Substitutions in a minibinder against an anti-sigma factor antagonist

The target was a bacterial anti-sigma factor antagonist, with this sequence: MSLEIQIHKNIGAQNSDAVTVNLAGSLDTATAPDLERQLAPVLSGSVKDMIFDLAQLKFISSAGLRIFAAARKTLREHHGQASFVHMQPQIQEVFEIIRSLPGVAVFQDEAELDQYLAARQHSHAS

The 77-residue starting binder was: RRRYRLYIFIDDDDDIRVILVVNGNTFEVSFGLEYDGLLDDFLFTVQRIVADPDLSEDEASDRIREAFLNFQRRISQ

Co-folded model of the target and the binder:
Amino acid sequence: MSLEIQIHKNIGAQNSDAVTVNLAGSLDTATAPDLERQLAPVLSGSVKDMIFDLAQLKFISSAGLRIFAAARKTLREHHGQASFVHMQPQIQEVFEIIRSLPGVAVFQDEAELDQYLAARQHSHAS
Amino acid sequence: RRRYRLYIFIDDDDDIRVILVVNGNTFEVSFGLEYDGLLDDFLFTVQRIVADPDLSEDEASDRIREAFLNFQRRISQ
């Protein structure tokens, strides 16, 4: 089990405000510390948009979910955001990182949950 | 379309909520870090089920519901 991490600065202004993080393999308890260590200097800088390209990510554990949540929280504190793209079906099924649900209510159905998530995004997107 | 939806949320206090919606029914558990081992067993099971190309959607849904109920039972012990 291994994780390959590639971090690329995207072109924008001369010192790009966006960074792409490509992950391949398994993000688990053994590999999560390496990702956290590599993200730390990027998150402490001027990044506004961190884009996680998960096309090659095959597995994620609770340790990985917590790193994504922490990155999202750090970016939001600096008025930036984390985006997650190209998730494989098994990854997509097991996490919702972009939005915390403080004081979570039991939802009656999937449409109610979707409306709740949409309303939270609408309320906090600016 | 889907017979189920699974949602996993991590709040600002590092508590995790797992919500499963199956056939109009909603199941939820919340827990702190001490249950990460049980969560990881559940996550491993779900990811393998979803990634298996040989499982029909009905088979996958049934196995995920079973895994969630087992996970919920273990947290209650």

The site included target residues K58 to K73 and P89 to I98, both stretches of helix and loop. Below, residues marked "target" belong to that protein, and all others are the binder's. All structures were predicted and all outcomes computed from their interfaces, not measured. Each step was compared with the reference, the best design up to that point.

Step 1 was Y4→W/I10→Q. Loop residue Y4 lay against target E93, and I10, on the first strand, against target L65, R66 and A69. Predicted classification: affinity-reducing. W4 added a hydrogen bond to target E93, but Q10 only grazed target R66, and the binder shifted, taking D14, I16 and L33 off that arginine. Glutamine probably suited this largely nonpolar patch poorly.

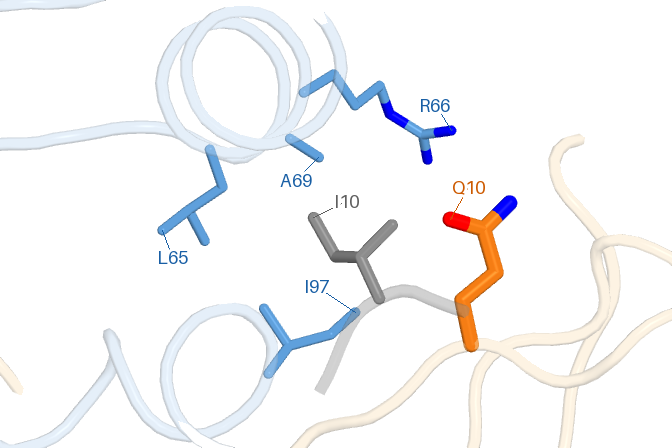
I10→Q beside target L65, R66, A69 and I97, with the old side chain gray, the new one orange and target residues blue. Each close-up shows one of several predicted models, with close polar atoms joined by dashes; some don't hold up in repeat predictions, and the text doesn't count them.

Step 2 was L6→Q/I10→V/D36→P. L6 touched target E93, I10 its nonpolar patch, and D36, in the first helix, bonded to target S62 and R66. Predicted affinity fell sharply. The variant could not be placed reliably; proline may have disturbed the helix as well as removing both polar links.

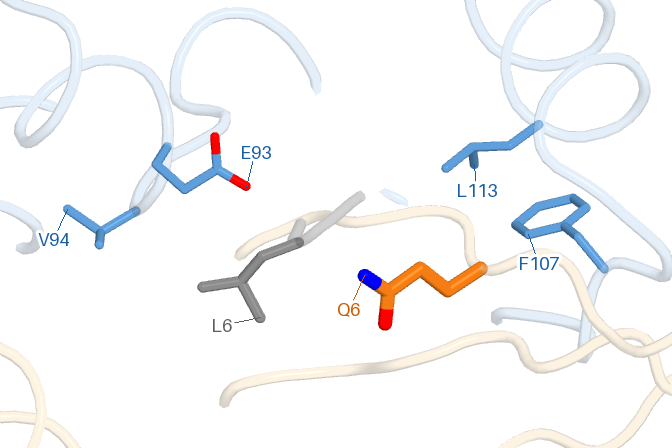
L6→Q, overlaid on the reference pose, with target E93, V94, F107 and L113.

Step 3, L6→K/L43→N, replaced the leucine on target E93 and a first-helix leucine resting on target S61, S62 and V94. This sequence was predicted to bind far more loosely. No dependable binding arrangement emerged, perhaps because the middle of the interface needed hydrophobic packing.

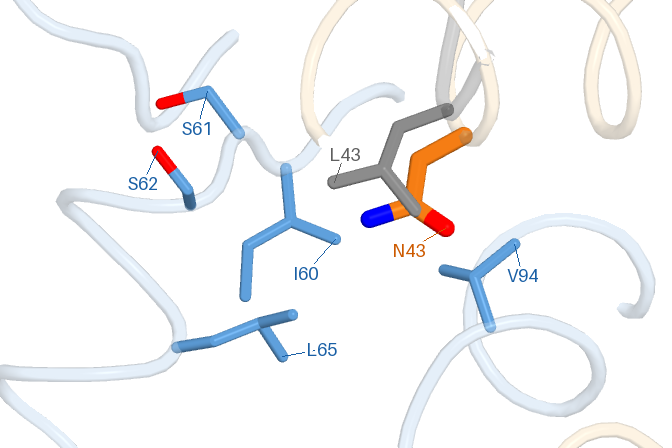
L43→N, overlaid on the reference pose, with target I60, S61, S62, L65 and V94.

Step 4 was R17→F/Q47→F. R17 had no lasting contact, while Q47, in the first helix, sat among target F59, I60, Q90 and V94 and hydrogen-bonded to the target I60 backbone. Put simply, the binder was expected to stick much less tightly. Its placement was uncertain, and phenylalanine's inability to make that bond was a plausible cause.

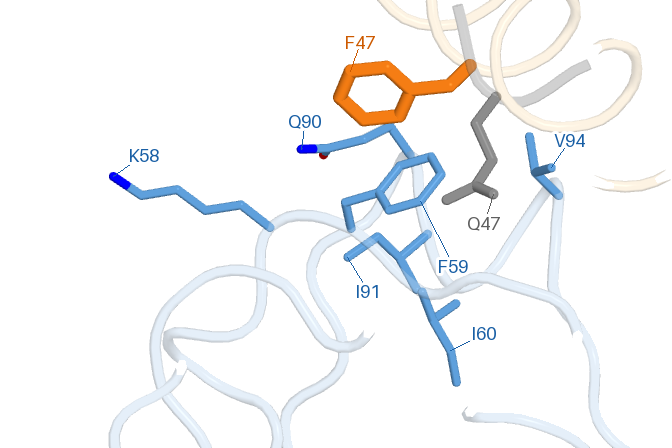
Q47→F among target F59, I60, Q90 and V94.

Step 5, N25→E/E66→A, changed third-strand and second-helix residues that did not engage the target. The computed classification was affinity-enhancing. Neither new residue engaged it either, so the contacts left the gain unexplained. Both substitutions entered the reference.

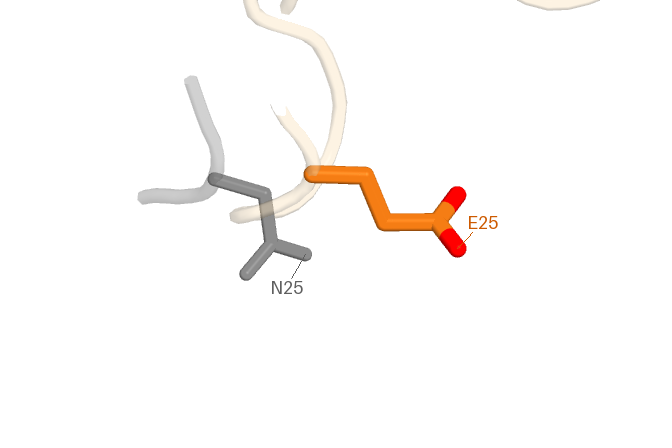
N25→E, with no target residue near enough to draw.

Step 6 was F9→W/F44→L. F9, on the first strand, touched target I97, and F44, in the first helix, target F59. Modelled affinity decreased relative to the reference. Both contacts disappeared, suggesting that tryptophan fitted poorly or that leucine could not replace the packing between aromatic rings.

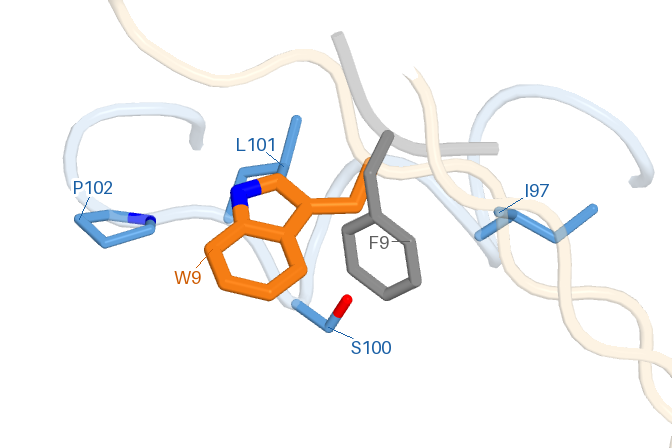
F9→W near target I97, S100, L101 and P102.

Step 7 was I10→V/L33→R. I10 now contacted target L65 and R66, and L33, in the first helix, target R66. The sequence was predicted to bind more tightly and became the reference. V10 settled on target A69, while R33 kept the packing but brought its positive charge close to target R66. The smaller valine may have fitted well enough to offset that repulsion, though neither substitution was tested alone.

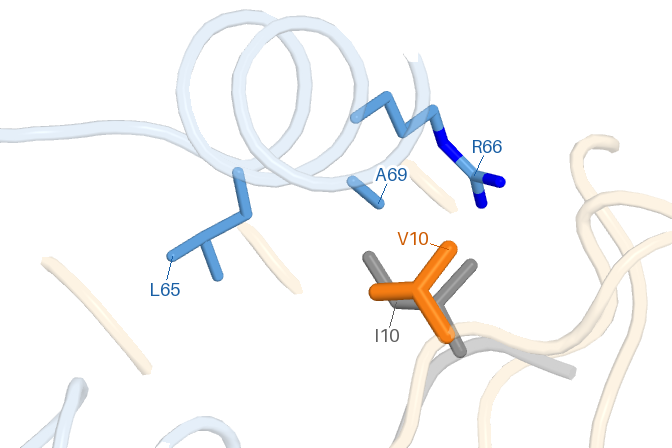
I10→V beside target L65, R66 and A69.

Step 8 was R2→Q/L6→E. Loop residue R2 formed a salt bridge with target E93, which L6 brushed. In short, the predicted grip was far weaker. Neither replacement held a contact, and the binder moved, separating I8 from target V94 and loosening D36 and L43 from target S62. Removing a positive charge and adding a negative one near a glutamate was probably unfavorable.

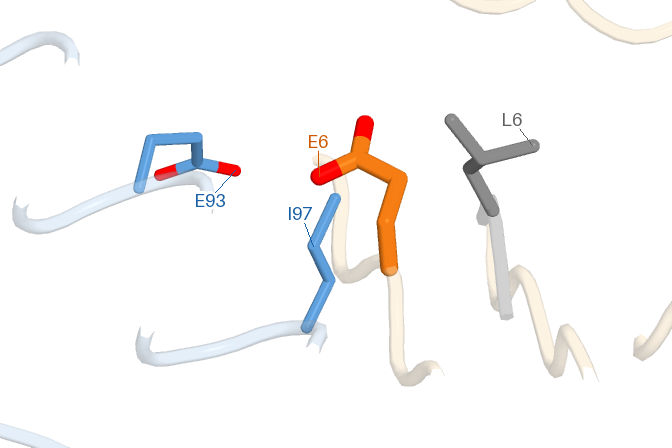
L6→E near target E93 and I97.

Step 9, R2→L/R33→K, replaced the arginines that bridged to target E93 and leaned on target R66. Predicted classification: affinity-reducing. K33 still met target R66, and a shift brought Y7 onto target E96, but L2 found no partner. The lost salt bridge was again a likely contributor.

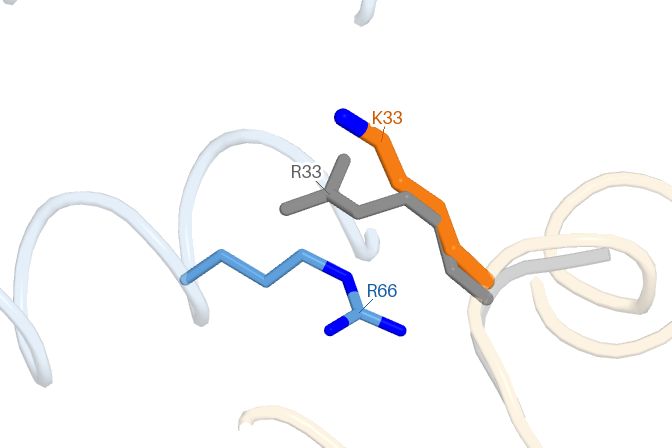
R33→K beside target R66, with the old binder overlaid on the new pose.

Step 10 was F9→Q/D14→G/D15→L. F9 rested on target L101; on the second strand, D14 made a backbone hydrogen bond to target R66 and D15 had no regular partner. Computed affinity dropped. G14 kept the bond and L15 stayed unengaged, while Q9 only skimmed target I97, S100 and L101, pointing to lost hydrophobic packing.

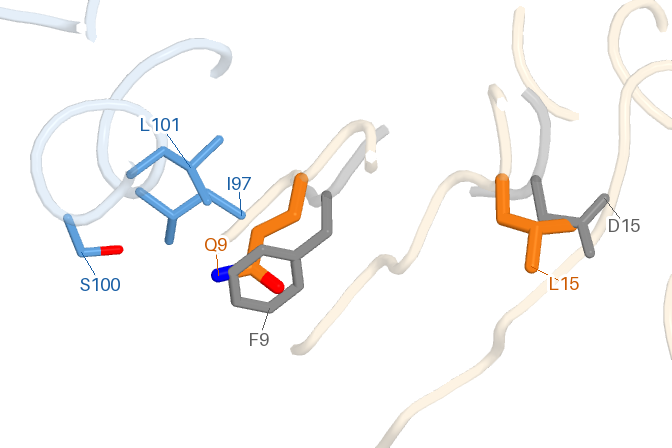
F9→Q/D15→L with target I97, S100 and L101.

Step 11 was Y7→R/D14→T/F44→Q. Y7, on the first strand, lacked a stable contact, D14 bonded to target R66, and F44 touched target F59. The sequence was modelled as binding more loosely. R7 reached target E96 and Q44 stayed on target F59, but T14 lost the backbone bond. That loss, or the missing aromatic ring, may have outweighed the new contact.

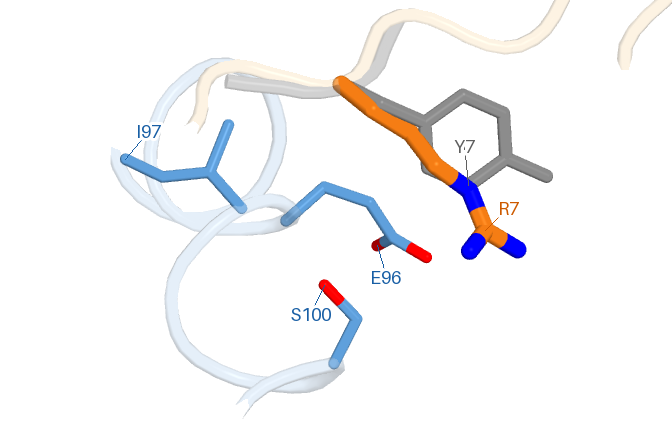
Y7→R near target E96, I97 and S100.

Step 12 was D12→K/D36→E. Loop residue D12 formed a salt bridge with target R76; D36 formed one with target R66 and touched target S62. Put simply, the binder was predicted to hold far less tightly. It shifted and both bridges vanished, although E36 hydrogen-bonded to target S62. This basic region apparently favored well-placed acids.

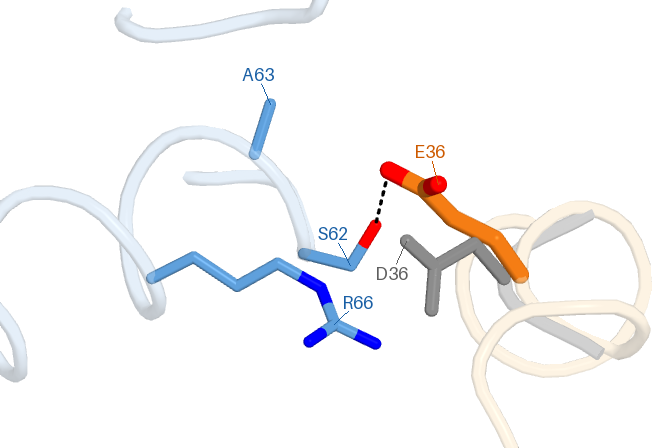
D36→E beside target S62, A63 and R66.

Step 13 was Y7→R/V18→I/L39→I. Y7 and second-strand V18 had no lasting contacts, while L39, in the first helix, touched target S62. The computed classification was affinity-enhancing, and all three were kept. R7 formed a salt bridge with target E96, I18 remained unengaged, and I39 only brushed target S62. A shift brought V10 onto target R66 and I16 onto target S62, with which D36 gained a hydrogen bond. The new charge pair and the reseating probably both helped.

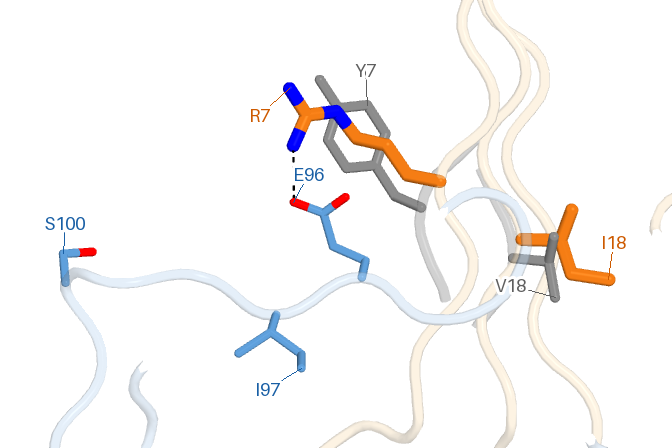
Y7→R/V18→I with target E96, I97 and S100.

Step 14 was Q47→W/A51→N. Q47 still bonded to the target I60 backbone amid close packing, and A51, a turn along the helix, touched target Q90. Predicted affinity decreased relative to the reference. W47 bonded instead to the target K58 backbone and packed only against target F59, while N51 scarcely reached target Q90. The binder moved and traded other contacts, suggesting that tryptophan was too bulky for glutamine's niche.

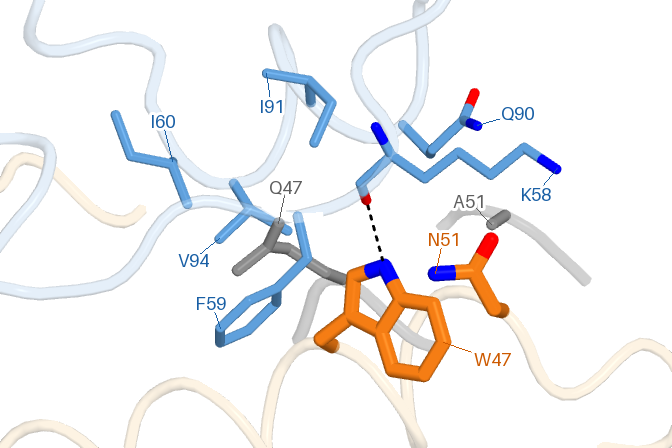
Q47→W/A51→N with target K58, F59, I60, Q90 and V94.

Step 15 was N23→G/R33→I. N23 lay in a loop without a target partner, and R33 pressed against target R66. The sequence was predicted to bind more tightly and became the reference. G23 made no contact, while I33 preserved the packing without the charge, probably relieving repulsion.

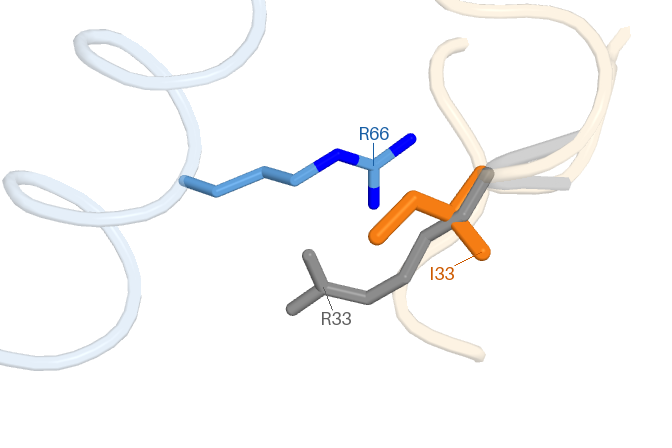
R33→I beside target R66.

Step 16 was S30→V/I33→R. S30, on the third strand, was unengaged, and I33 rested on target R66. In short, the binder was expected to stick less tightly. V30 gained no contact, R33 again set like charges together, and the D14 salt bridge switched from target K73 to target R66. This supported, without isolating, a preference for isoleucine over arginine here.

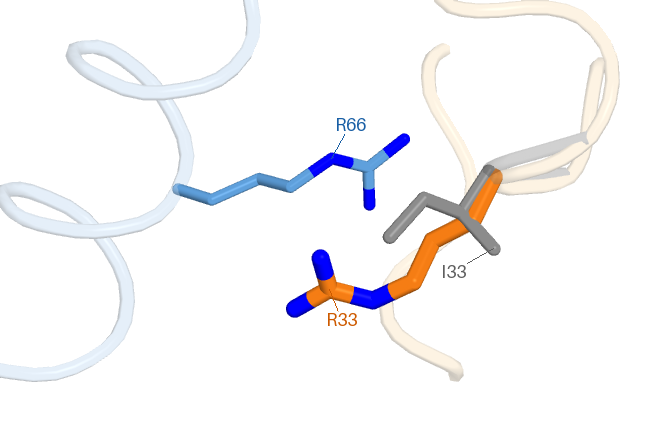
I33→R beside target R66, with the old binder overlaid on the new pose.

Step 17 was D14→G/V21→I/F44→Y. D14 had its backbone bond to target R66 and its bridge to target K73, second-strand V21 had no partner, and F44 touched target F59. Predicted classification: affinity-reducing. G14 kept the backbone bond, Y44 kept its packing and I21 added no contact, but Y4 no longer lay against target E93. Losing the aspartate's salt bridge was a likely cost.

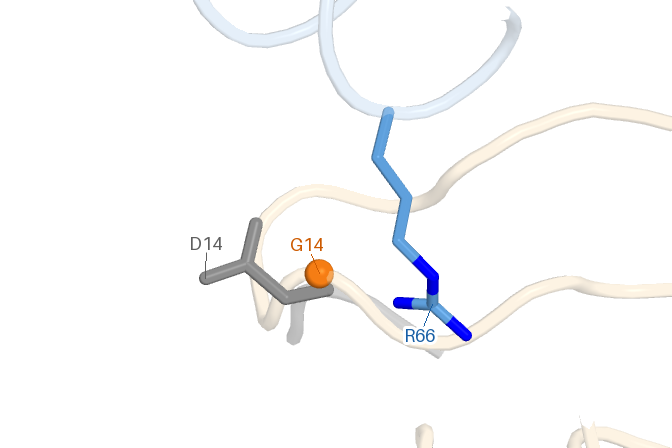
D14→G beside target R66, with the old binder overlaid on the new pose.

Step 18 was D14→W/F31→D/V50→K. D14 held the same two links, third-strand F31 grazed target R66, and V50, in the first helix, covered target P89, Q90 and E93. Computed affinity fell steeply. In a shifted pose, W14 met target A69, R72 and F95, D31 had no partner, and K50 bridged to target E93, which R2 and Y4 both released. The new contacts apparently could not repay the polar links displaced.

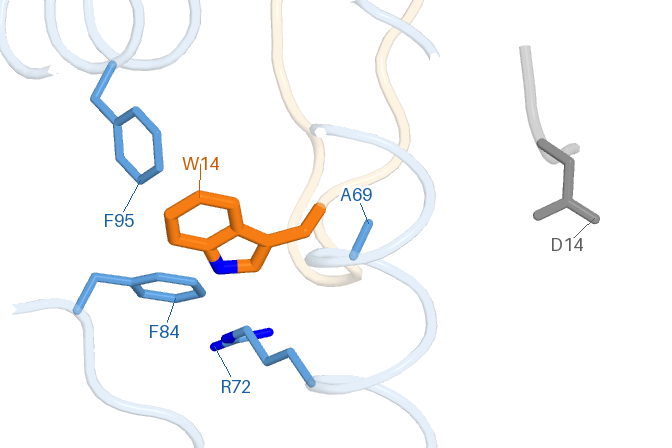
D14→W with target A69, R72, F84 and F95, the old binder overlaid on the new pose.

The best design came from step 15. It carried Y7→R/I10→V/V18→I/N23→G/N25→E/L33→I/L39→I/E66→A and was predicted to be far better than the start, with a confidently modelled interface. Its sequence was: RRRYRLRIFVDDDDDIRIILVVGGETFEVSFGIEYDGLIDDFLFTVQRIVADPDLSEDEASDRIRAAFLNFQRRISQ

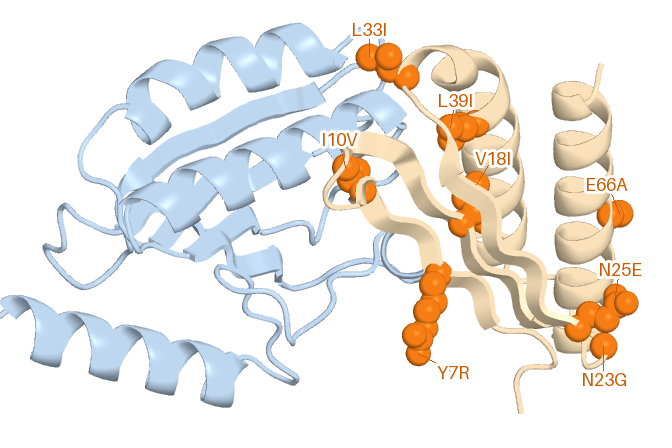
The final complex, with the target pale blue, the binder pale orange and side chains that differ from the start as orange spheres.

Because substitutions always came in groups, preferences at single positions remained inferences. The predictions favored a hydrophobic center: a compact V10 on target L65, R66 and A69, I8 and L43 on target V94, phenylalanines at 9 and 44 against target I98 and F59, V50 by target P89, and an uncharged I33 beside target R66. Q47 and the unvaried D40 supplied hydrogen bonds to target I60 and S62.

Around that center, they favored complementary charge: arginines at 2 and 7 for target E93 and E96, and aspartates at 14 and 36 for target K73 and R66. The changes to avoid, by these predictions, were removing those charges or that of D12, putting polar side chains at 6, 9, 10 or 43, placing proline at 36, and replacing Q47 with a bulky aromatic residue.